Engineer: The target is the putative Rz1 protein, with sequence: MLKVLTMCALSVAVSSCGNRVETRLAFPPVTDLQVDPEPPYPVEALEPGEAGAEAERKWHDEILAWGRKGWRQNARVCRWAVDLGLEVPQGYCGHE
The starting nanobody, numbered sequentially along the chain, is: QVQLVESGGGLVQAGDSLRLSCAASGRTDKDITEGWFRQAPGKERERVASIRTSNGYTDYADSVKGRFTISRDNAKRTLYLQMNTLKPEDTAVYYCAASFPSKPAYWGQGTQVTVSS

Backbone model:
């Protein structure tokens, strides 16, 4: 004889089963919280001439990519918070 | 602030070996780049070898590949250059350099290496 059960999770009006209290803390995805270290300036860029200039250009691209990645992570955390109900002005999390 | 102090230079015969050291003090970071440069009289300073501390990646000038080895003792914060099979063309003042996040770079005072034939 089955004595348990029922299990209605009380979800938002759409489900007729169970009871769920929305009191747990939610965290953003761990990968969006990781802070990459700033790329160091390369000693190769100290070499005179074109070899040094090429190394500096590669480092400049690396710095830009590092900065863009960090702000994209921040934007995703912002949107995650808005999806959980944080009210902010339109456009606050930036564009995709 | 960072201070870099080279040592180990001297006068040697062609074919000999020398080991240069560069001791660092001051600011510490987990990921930096370090290198050895040299300048002969009347010539531009040139890169000899470099190393990135986070992944151990090294690079060498073509003129020293197979003869010189760059390495680092992280606990002692000391950069080394092992120079084997020295040639008179290797005669120069050797400098160590270290470069950090946010672009401050530092040079040592230099150590003379003279290779007689």
């Amino acid at each position: 004889m089955l004595k348990v059960l029922t299990m209605c999770a009380l979800s938002v009006a759409v489900s007729s089963c169970g009871n769920r209290v929305e009191t747990r803390l939610a965290f953003p995805p761990v990968t969006d919280l990781q802070v990459d270290p700033e790329p160091p300036y390369p000693v190769e860029a100290l070499e005179p001439g074109e070899a040094g200039a090429e190394a500096e250009r590669k480092w400049h691209d690396e710095i830009l990519a590092w900065g863009r990645k960090g702000w994209r992570q921040n934007a995703r955390v912002c949107r995650w918070a808005v999806d959980l109900g944080l009210e902010v002005p339109q456009g606050y999390c930036g564009h995709e | 602030q960072v201070q870099l102090v080279e040592s180990g230079g001297g006068l040697v015969q062609a074919g000999d070996s020398l080991r240069l050291s560069c001791a660092a003090s001051g600011r510490t970071d987990k990921d930096i780049t370090e290198g050895w440069f040299r300048q002969a009289p009347g010539k531009e300073r040139e890169r000899v070898a470099s190393i990135r501390t986070s992944n151990g990646y090294t690079d060498y000038a073509d003129s020293v590949k197979g003869r010189f080895t760059i390495s680092r003792d992280n606990a002692k914060r000391t950069l080394y250059l092992q120079m084997n099979t020295l040639k008179p063309e290797d005669t120069a003042v050797y400098y160590c350099a270290a470069s950090f996040p946010s672009k401050p770079a530092y040079w040592g005072q230099g150590t003379q290496v003279t290779v007689s034939s």

Analyst: All structures and outcomes here are computed, and none is measured.

Engineer: What happens with D31F and F100Y in the binder?

Analyst: The pair is computed to be unfavorable. D31 in CDR1 rests against target P40, while F100 in CDR3 shares a backbone hydrogen bond with target Y41. The candidate has no reliable pose, so its contacts are unknown, and the starting sequence remains the working design.

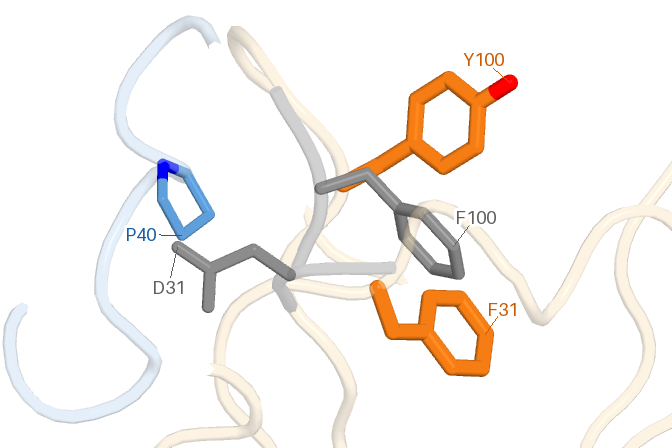
D31F and F100Y are overlaid on the earlier pose near target P40, with old side chains gray, new ones orange and the target blue. Dashes in these pictures mark polar contacts in a single prediction; a bond that most other predictions lack is treated as absent in the text.

Engineer: How about A97Y and S102N, both in CDR3?

Analyst: These are computed to be unfavorable. A97 grazes target V43 and L46, and S102 hydrogen-bonds to target E38 through both backbone and side chain. Tyrosine may crowd the site, or asparagine may disturb those bonds, but the candidate's placement is too uncertain to tell.

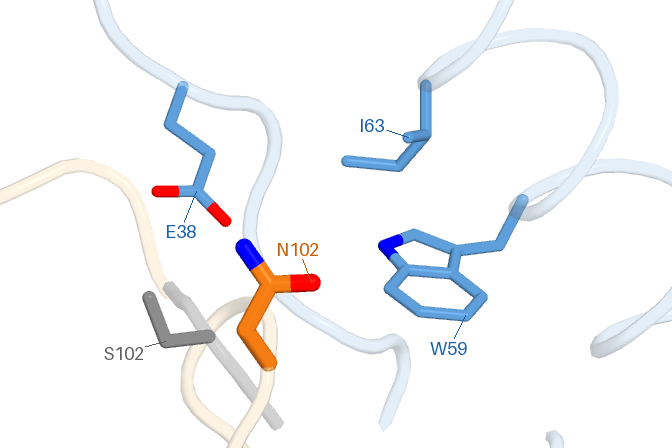
S102N is overlaid on the earlier pose, with target E38, W59 and I63.

Engineer: What does K30R do in CDR1?

Analyst: It is computed to be unfavorable. K30 has no lasting contact with the target and arginine keeps its charge, yet the candidate finds no dependable pose. The contacts do not explain this.

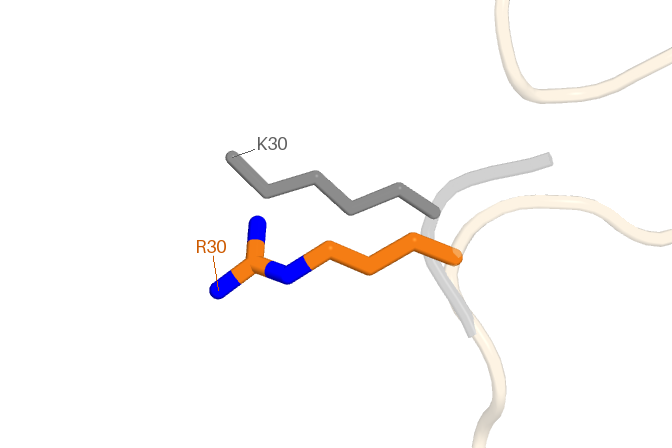
K30R is shown with no target residue close enough to draw.

Engineer: And I32A in CDR1 with S99H in CDR3?

Analyst: That combination is computed to be unfavorable. I32 brushes target P40, while S99 sits against target Y41 and V43 and hydrogen-bonds to the Y41 backbone. No clear pose emerges afterward. Histidine may be too bulky there, though shrinking I32 could also unsettle its loop.

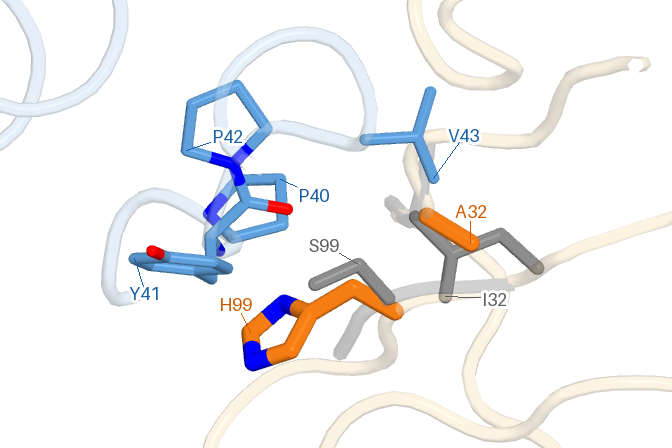
S99H and I32A are overlaid on the earlier pose beside target P40 through V43.

Engineer: What about T33L and E34Y in CDR1?

Analyst: Together they are computed to be unfavorable. T33 hydrogen-bonds to the target backbone at Y41 and V43 and nestles against P42 and V43, whereas E34 only skims V43. Leucine has no hydroxyl for those bonds, which may contribute to the candidate's uncertain placement.

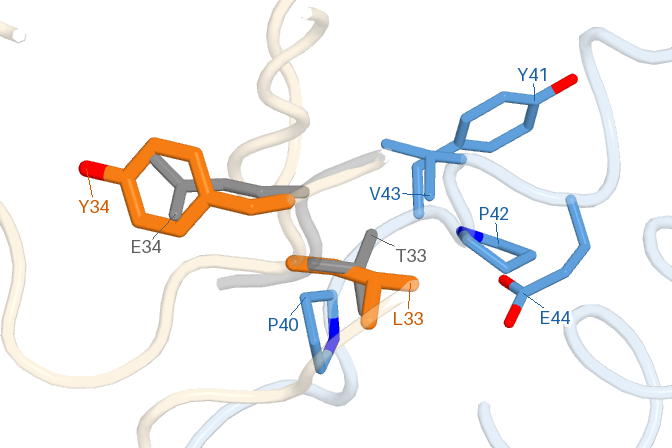
T33L and E34Y appear with target P40 through E44.

Engineer: Suppose T33I comes with R52L in CDR2?

Analyst: The result is computed to be unfavorable. Isoleucine removes the hydroxyl at binder position 33, and leucine removes the charge behind R52's salt bridge to target E62. Either loss could explain why no trustworthy pose appears.

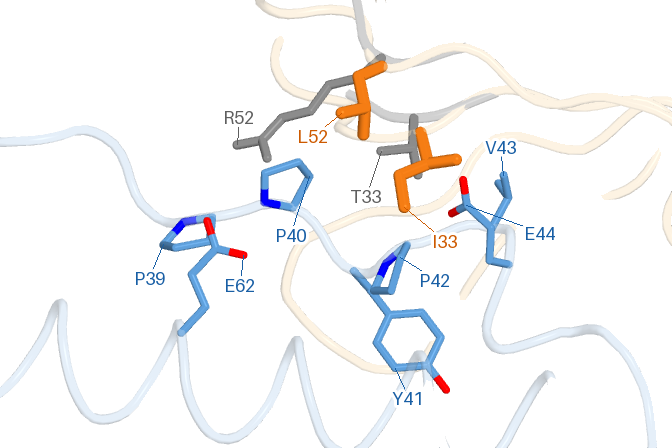
T33I and R52L are overlaid on the earlier pose, with target P39 through E44 and E62.

Engineer: How does S99G fare alone?

Analyst: It is computed to be strongly favorable and enters the working design. Serine's hydrogen bond to the target Y41 backbone disappears, and glycine only grazes target P40, Y41 and V43. Those lighter contacts do not explain the gain. Removing the side chain may relieve crowding or let CDR3 adopt a better backbone shape.

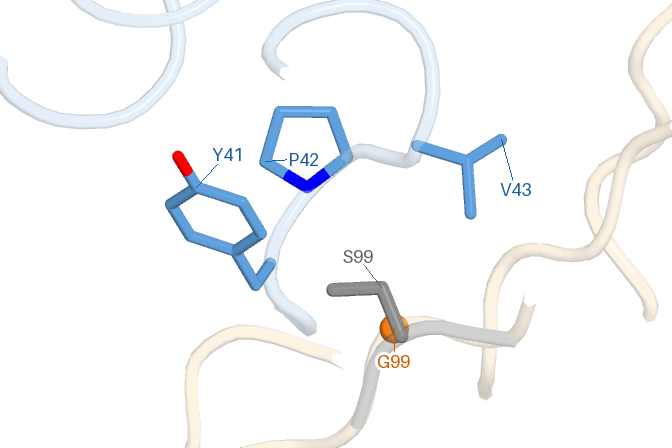
S99G appears beside target Y41, P42 and V43.

Engineer: On that background, what do T33L, E34D and S50A do?

Analyst: They are computed to be strongly unfavorable. E34 has only a faint contact with target V43, but T33 bonds to the target backbone, and S50 in CDR2 touches and hydrogen-bonds to target E44. Both hydroxyls go at once, a plausible reason the candidate cannot be placed reliably.

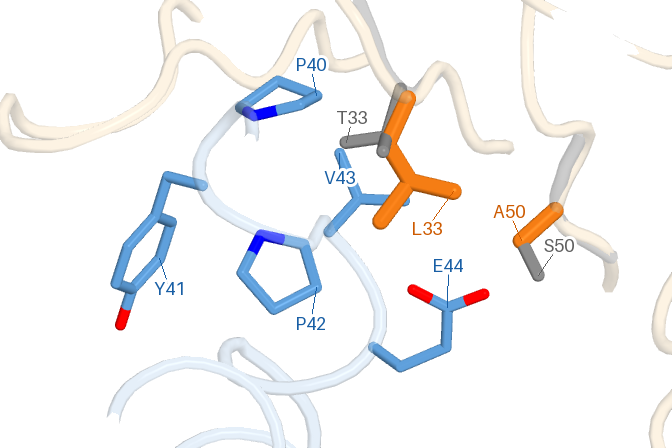
T33L and S50A are overlaid on the earlier pose along target P40 through E44.

Engineer: What about T33V by itself?

Analyst: This mutation is computed to be strongly unfavorable. T33 lies against target P40, P42 and V43 and bonds to the Y41 and V43 backbone. Valine has nearly the same shape, with a methyl replacing the hydroxyl, yet gives no settled pose. That suggests hydrogen bonding matters here beyond shape alone.

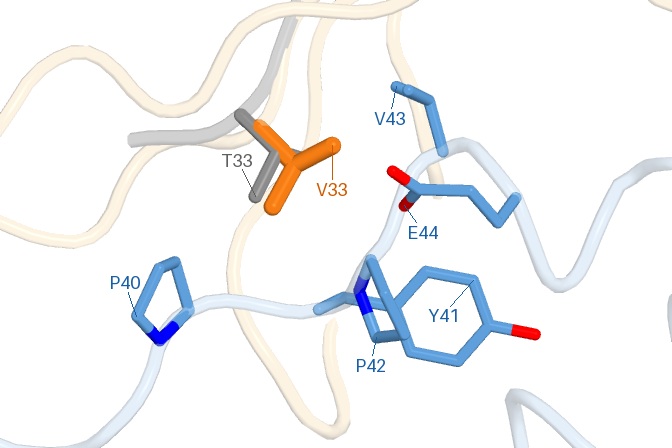
T33V is overlaid on the earlier pose along target P40 through E44.

Engineer: And D31A?

Analyst: D31A is computed to be strongly unfavorable. Aspartate leans on target P40, and with alanine the pose becomes uncertain. One packing contact hardly explains so large an effect, so aspartate may also help shape CDR1.

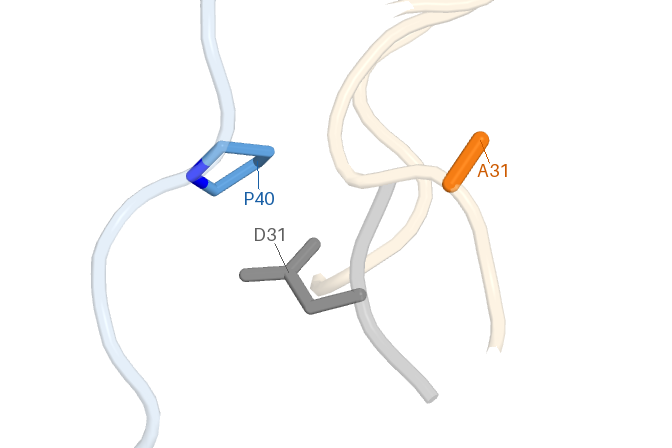
D31A is overlaid on the earlier pose near target P40.

Engineer: What if D31T and S50T come together?

Analyst: The two are computed to be strongly unfavorable. They alter the residues meeting target P40 and E44, and no convincing pose remains. Threonine keeps a hydroxyl at binder position 50, so its extra methyl may fit poorly, or losing D31 may be enough.

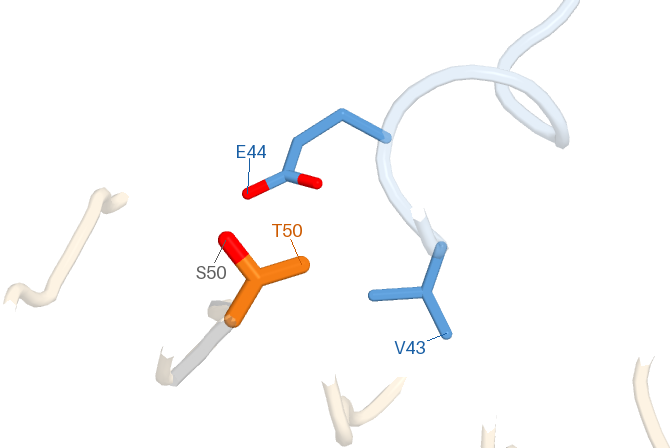
S50T is overlaid on the earlier pose beside target V43 and E44.

Engineer: How about S50G with A98L in CDR3?

Analyst: This candidate is computed to be strongly unfavorable. Glycine cannot supply serine's hydrogen bond to target E44, and leucine adds bulk where A98 just reaches target V43. Either could be why the placement becomes doubtful.

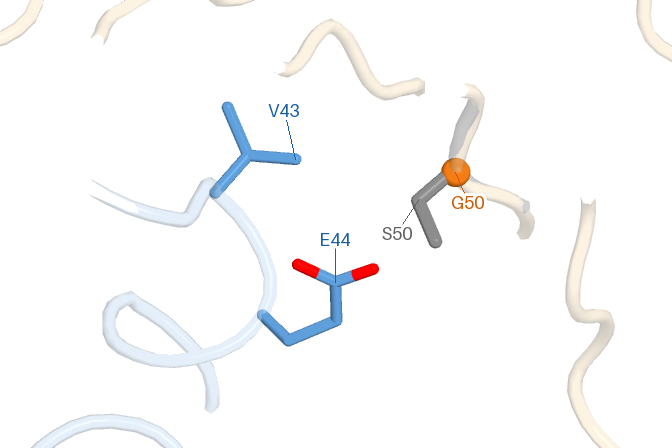
S50G is overlaid on the earlier pose beside target V43 and E44.

Engineer: What comes of I32L and R52S?

Analyst: Their joint effect is computed to be strongly unfavorable. In the working design, R52 lies against target P40 and I32 brushes it. Serine lacks arginine's reach and leucine branches differently from isoleucine, but without a reliable new pose the cause stays open.

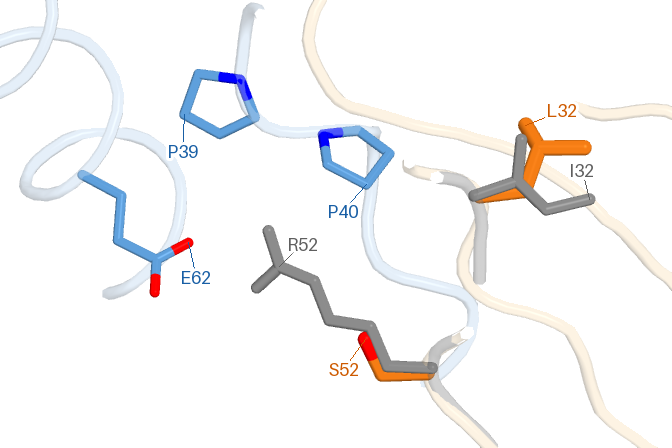
R52S and I32L are overlaid on the earlier pose, with target P39, P40 and E62.

Engineer: And K30R with P104R in CDR3?

Analyst: The pair is computed to be favorable, and both join the working design. Binder position 30 still makes no lasting contact, and position 104 only grazes target Y41 before and after, so contacts do not explain it. Added positive charge may suit this glutamate-rich site, or replacing proline may relax CDR3. K30R alone is unfavorable on the starting background, and neither mutation is isolated on this one.

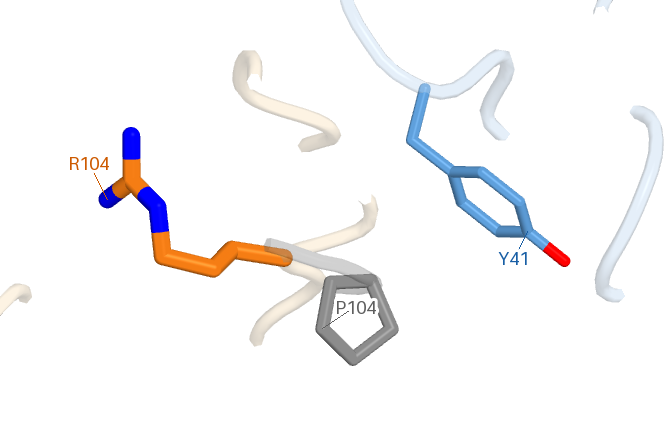
P104R appears beside target Y41.

Engineer: What do D31Q, T33L and F100Y do from there?

Analyst: As a set, they are computed to be strongly unfavorable. The original residues meet target P40 through V43, and the candidate has no dependable pose. Tyrosine could in principle keep F100's backbone bond to target Y41, so losing D31 or the T33 hydroxyl seems the likelier cause.

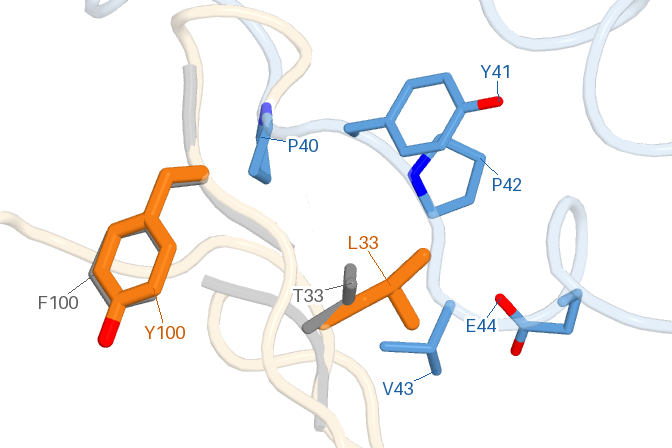
T33L and F100Y are overlaid on the earlier pose along target P40 through E44.

Engineer: How about D31I with R52Y?

Analyst: That is computed to be strongly unfavorable. I31 loses aspartate's contact with target P40. Y52 gives up the salt bridge to target E62, still meets P40, and now touches target E38 and Y41, hydrogen-bonding to E38.

The pose also shifts. Binder I32 and T33 gain contact with target Y41, and T33 with target L46. However, T33 loses its contact with target P42 and its bond to the V43 backbone, while binder F37 leaves L46. The new contacts apparently do not make up for the old.

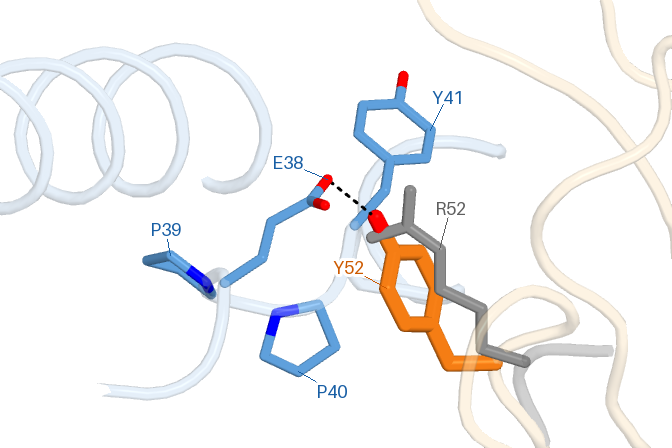
R52Y appears with target E38 through Y41, the old binder overlaid on the new pose.

Engineer: What about T33S, E34I and S102E?

Analyst: These are computed to be favorable, and all are carried forward. S33 keeps the contact with target P42 and the bond to the V43 backbone, though it drops the Y41 bond and the packing against P40 and V43. I34 skims target V43 as glutamate does, and E102 preserves the backbone bond to target E38. Isoleucine may suit the nonpolar valine nearby, but no contact is gained and no single mutation can take the credit.

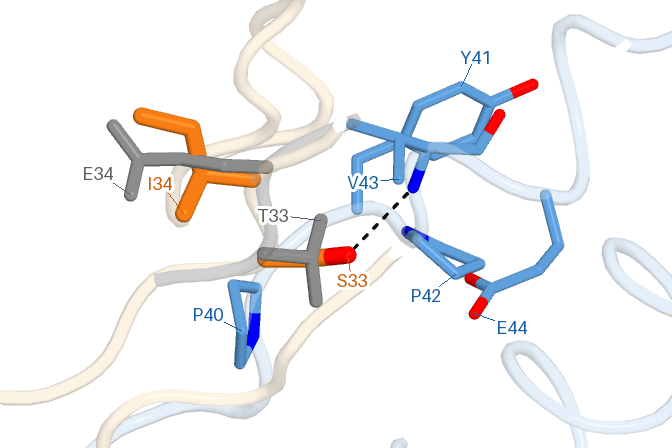
T33S and E34I appear with target P40 through E44.

Engineer: Which design is best overall?

Analyst: The one carrying K30R, T33S, E34I, S99G, S102E and P104R. Relative to the start it is computed to be strongly favorable, with moderate confidence in its predicted interface. Its sequence is: QVQLVESGGGLVQAGDSLRLSCAASGRTDRDISIGWFRQAPGKERERVASIRTSNGYTDYADSVKGRFTISRDNAKRTLYLQMNTLKPEDTAVYYCAAGFPEKRAYWGQGTQVTVSS

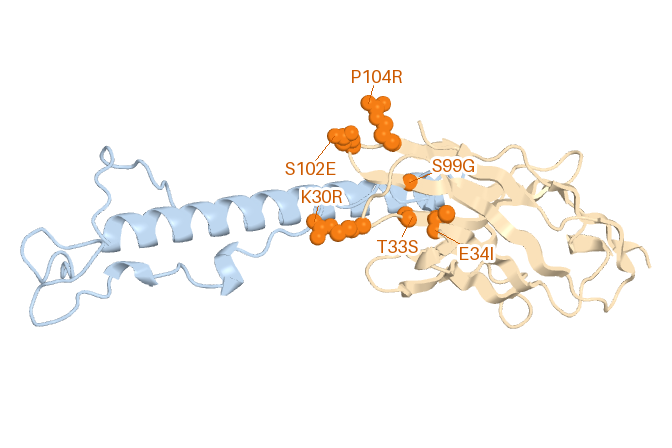
The whole final complex shows the target in pale blue and the binder in pale orange, with side chains changed from the start as orange spheres.

Engineer: What does this target want from a binder?

Analyst: The predictions favor small hydroxyl side chains at binder positions 33 and 50, bonding to the target V43 backbone and to target E44 respectively. They favor aspartate at 31 against target P40, and arginine at 52 reaching target P40 and E62.

In CDR3, they favor glycine at 99, next to backbone bonds from F100 to target Y41 and from position 102 to target E38. Binder P101 rests on target E38 and P40, while K103 lies against target Y41 and W59 and pairs with E56. Nonpolar binder residues F37, A105 and W107 cover target L46, and framework R47 pairs with target E47. P101, K103 and these last four are never varied, so their importance is inferred from contacts alone.

The predictions argue against removing the hydroxyl at 33 or trimming D31 to alanine. Replacing S50 or R52 and adding bulk at 97 through 99 also look risky, though that evidence comes only from combined mutations.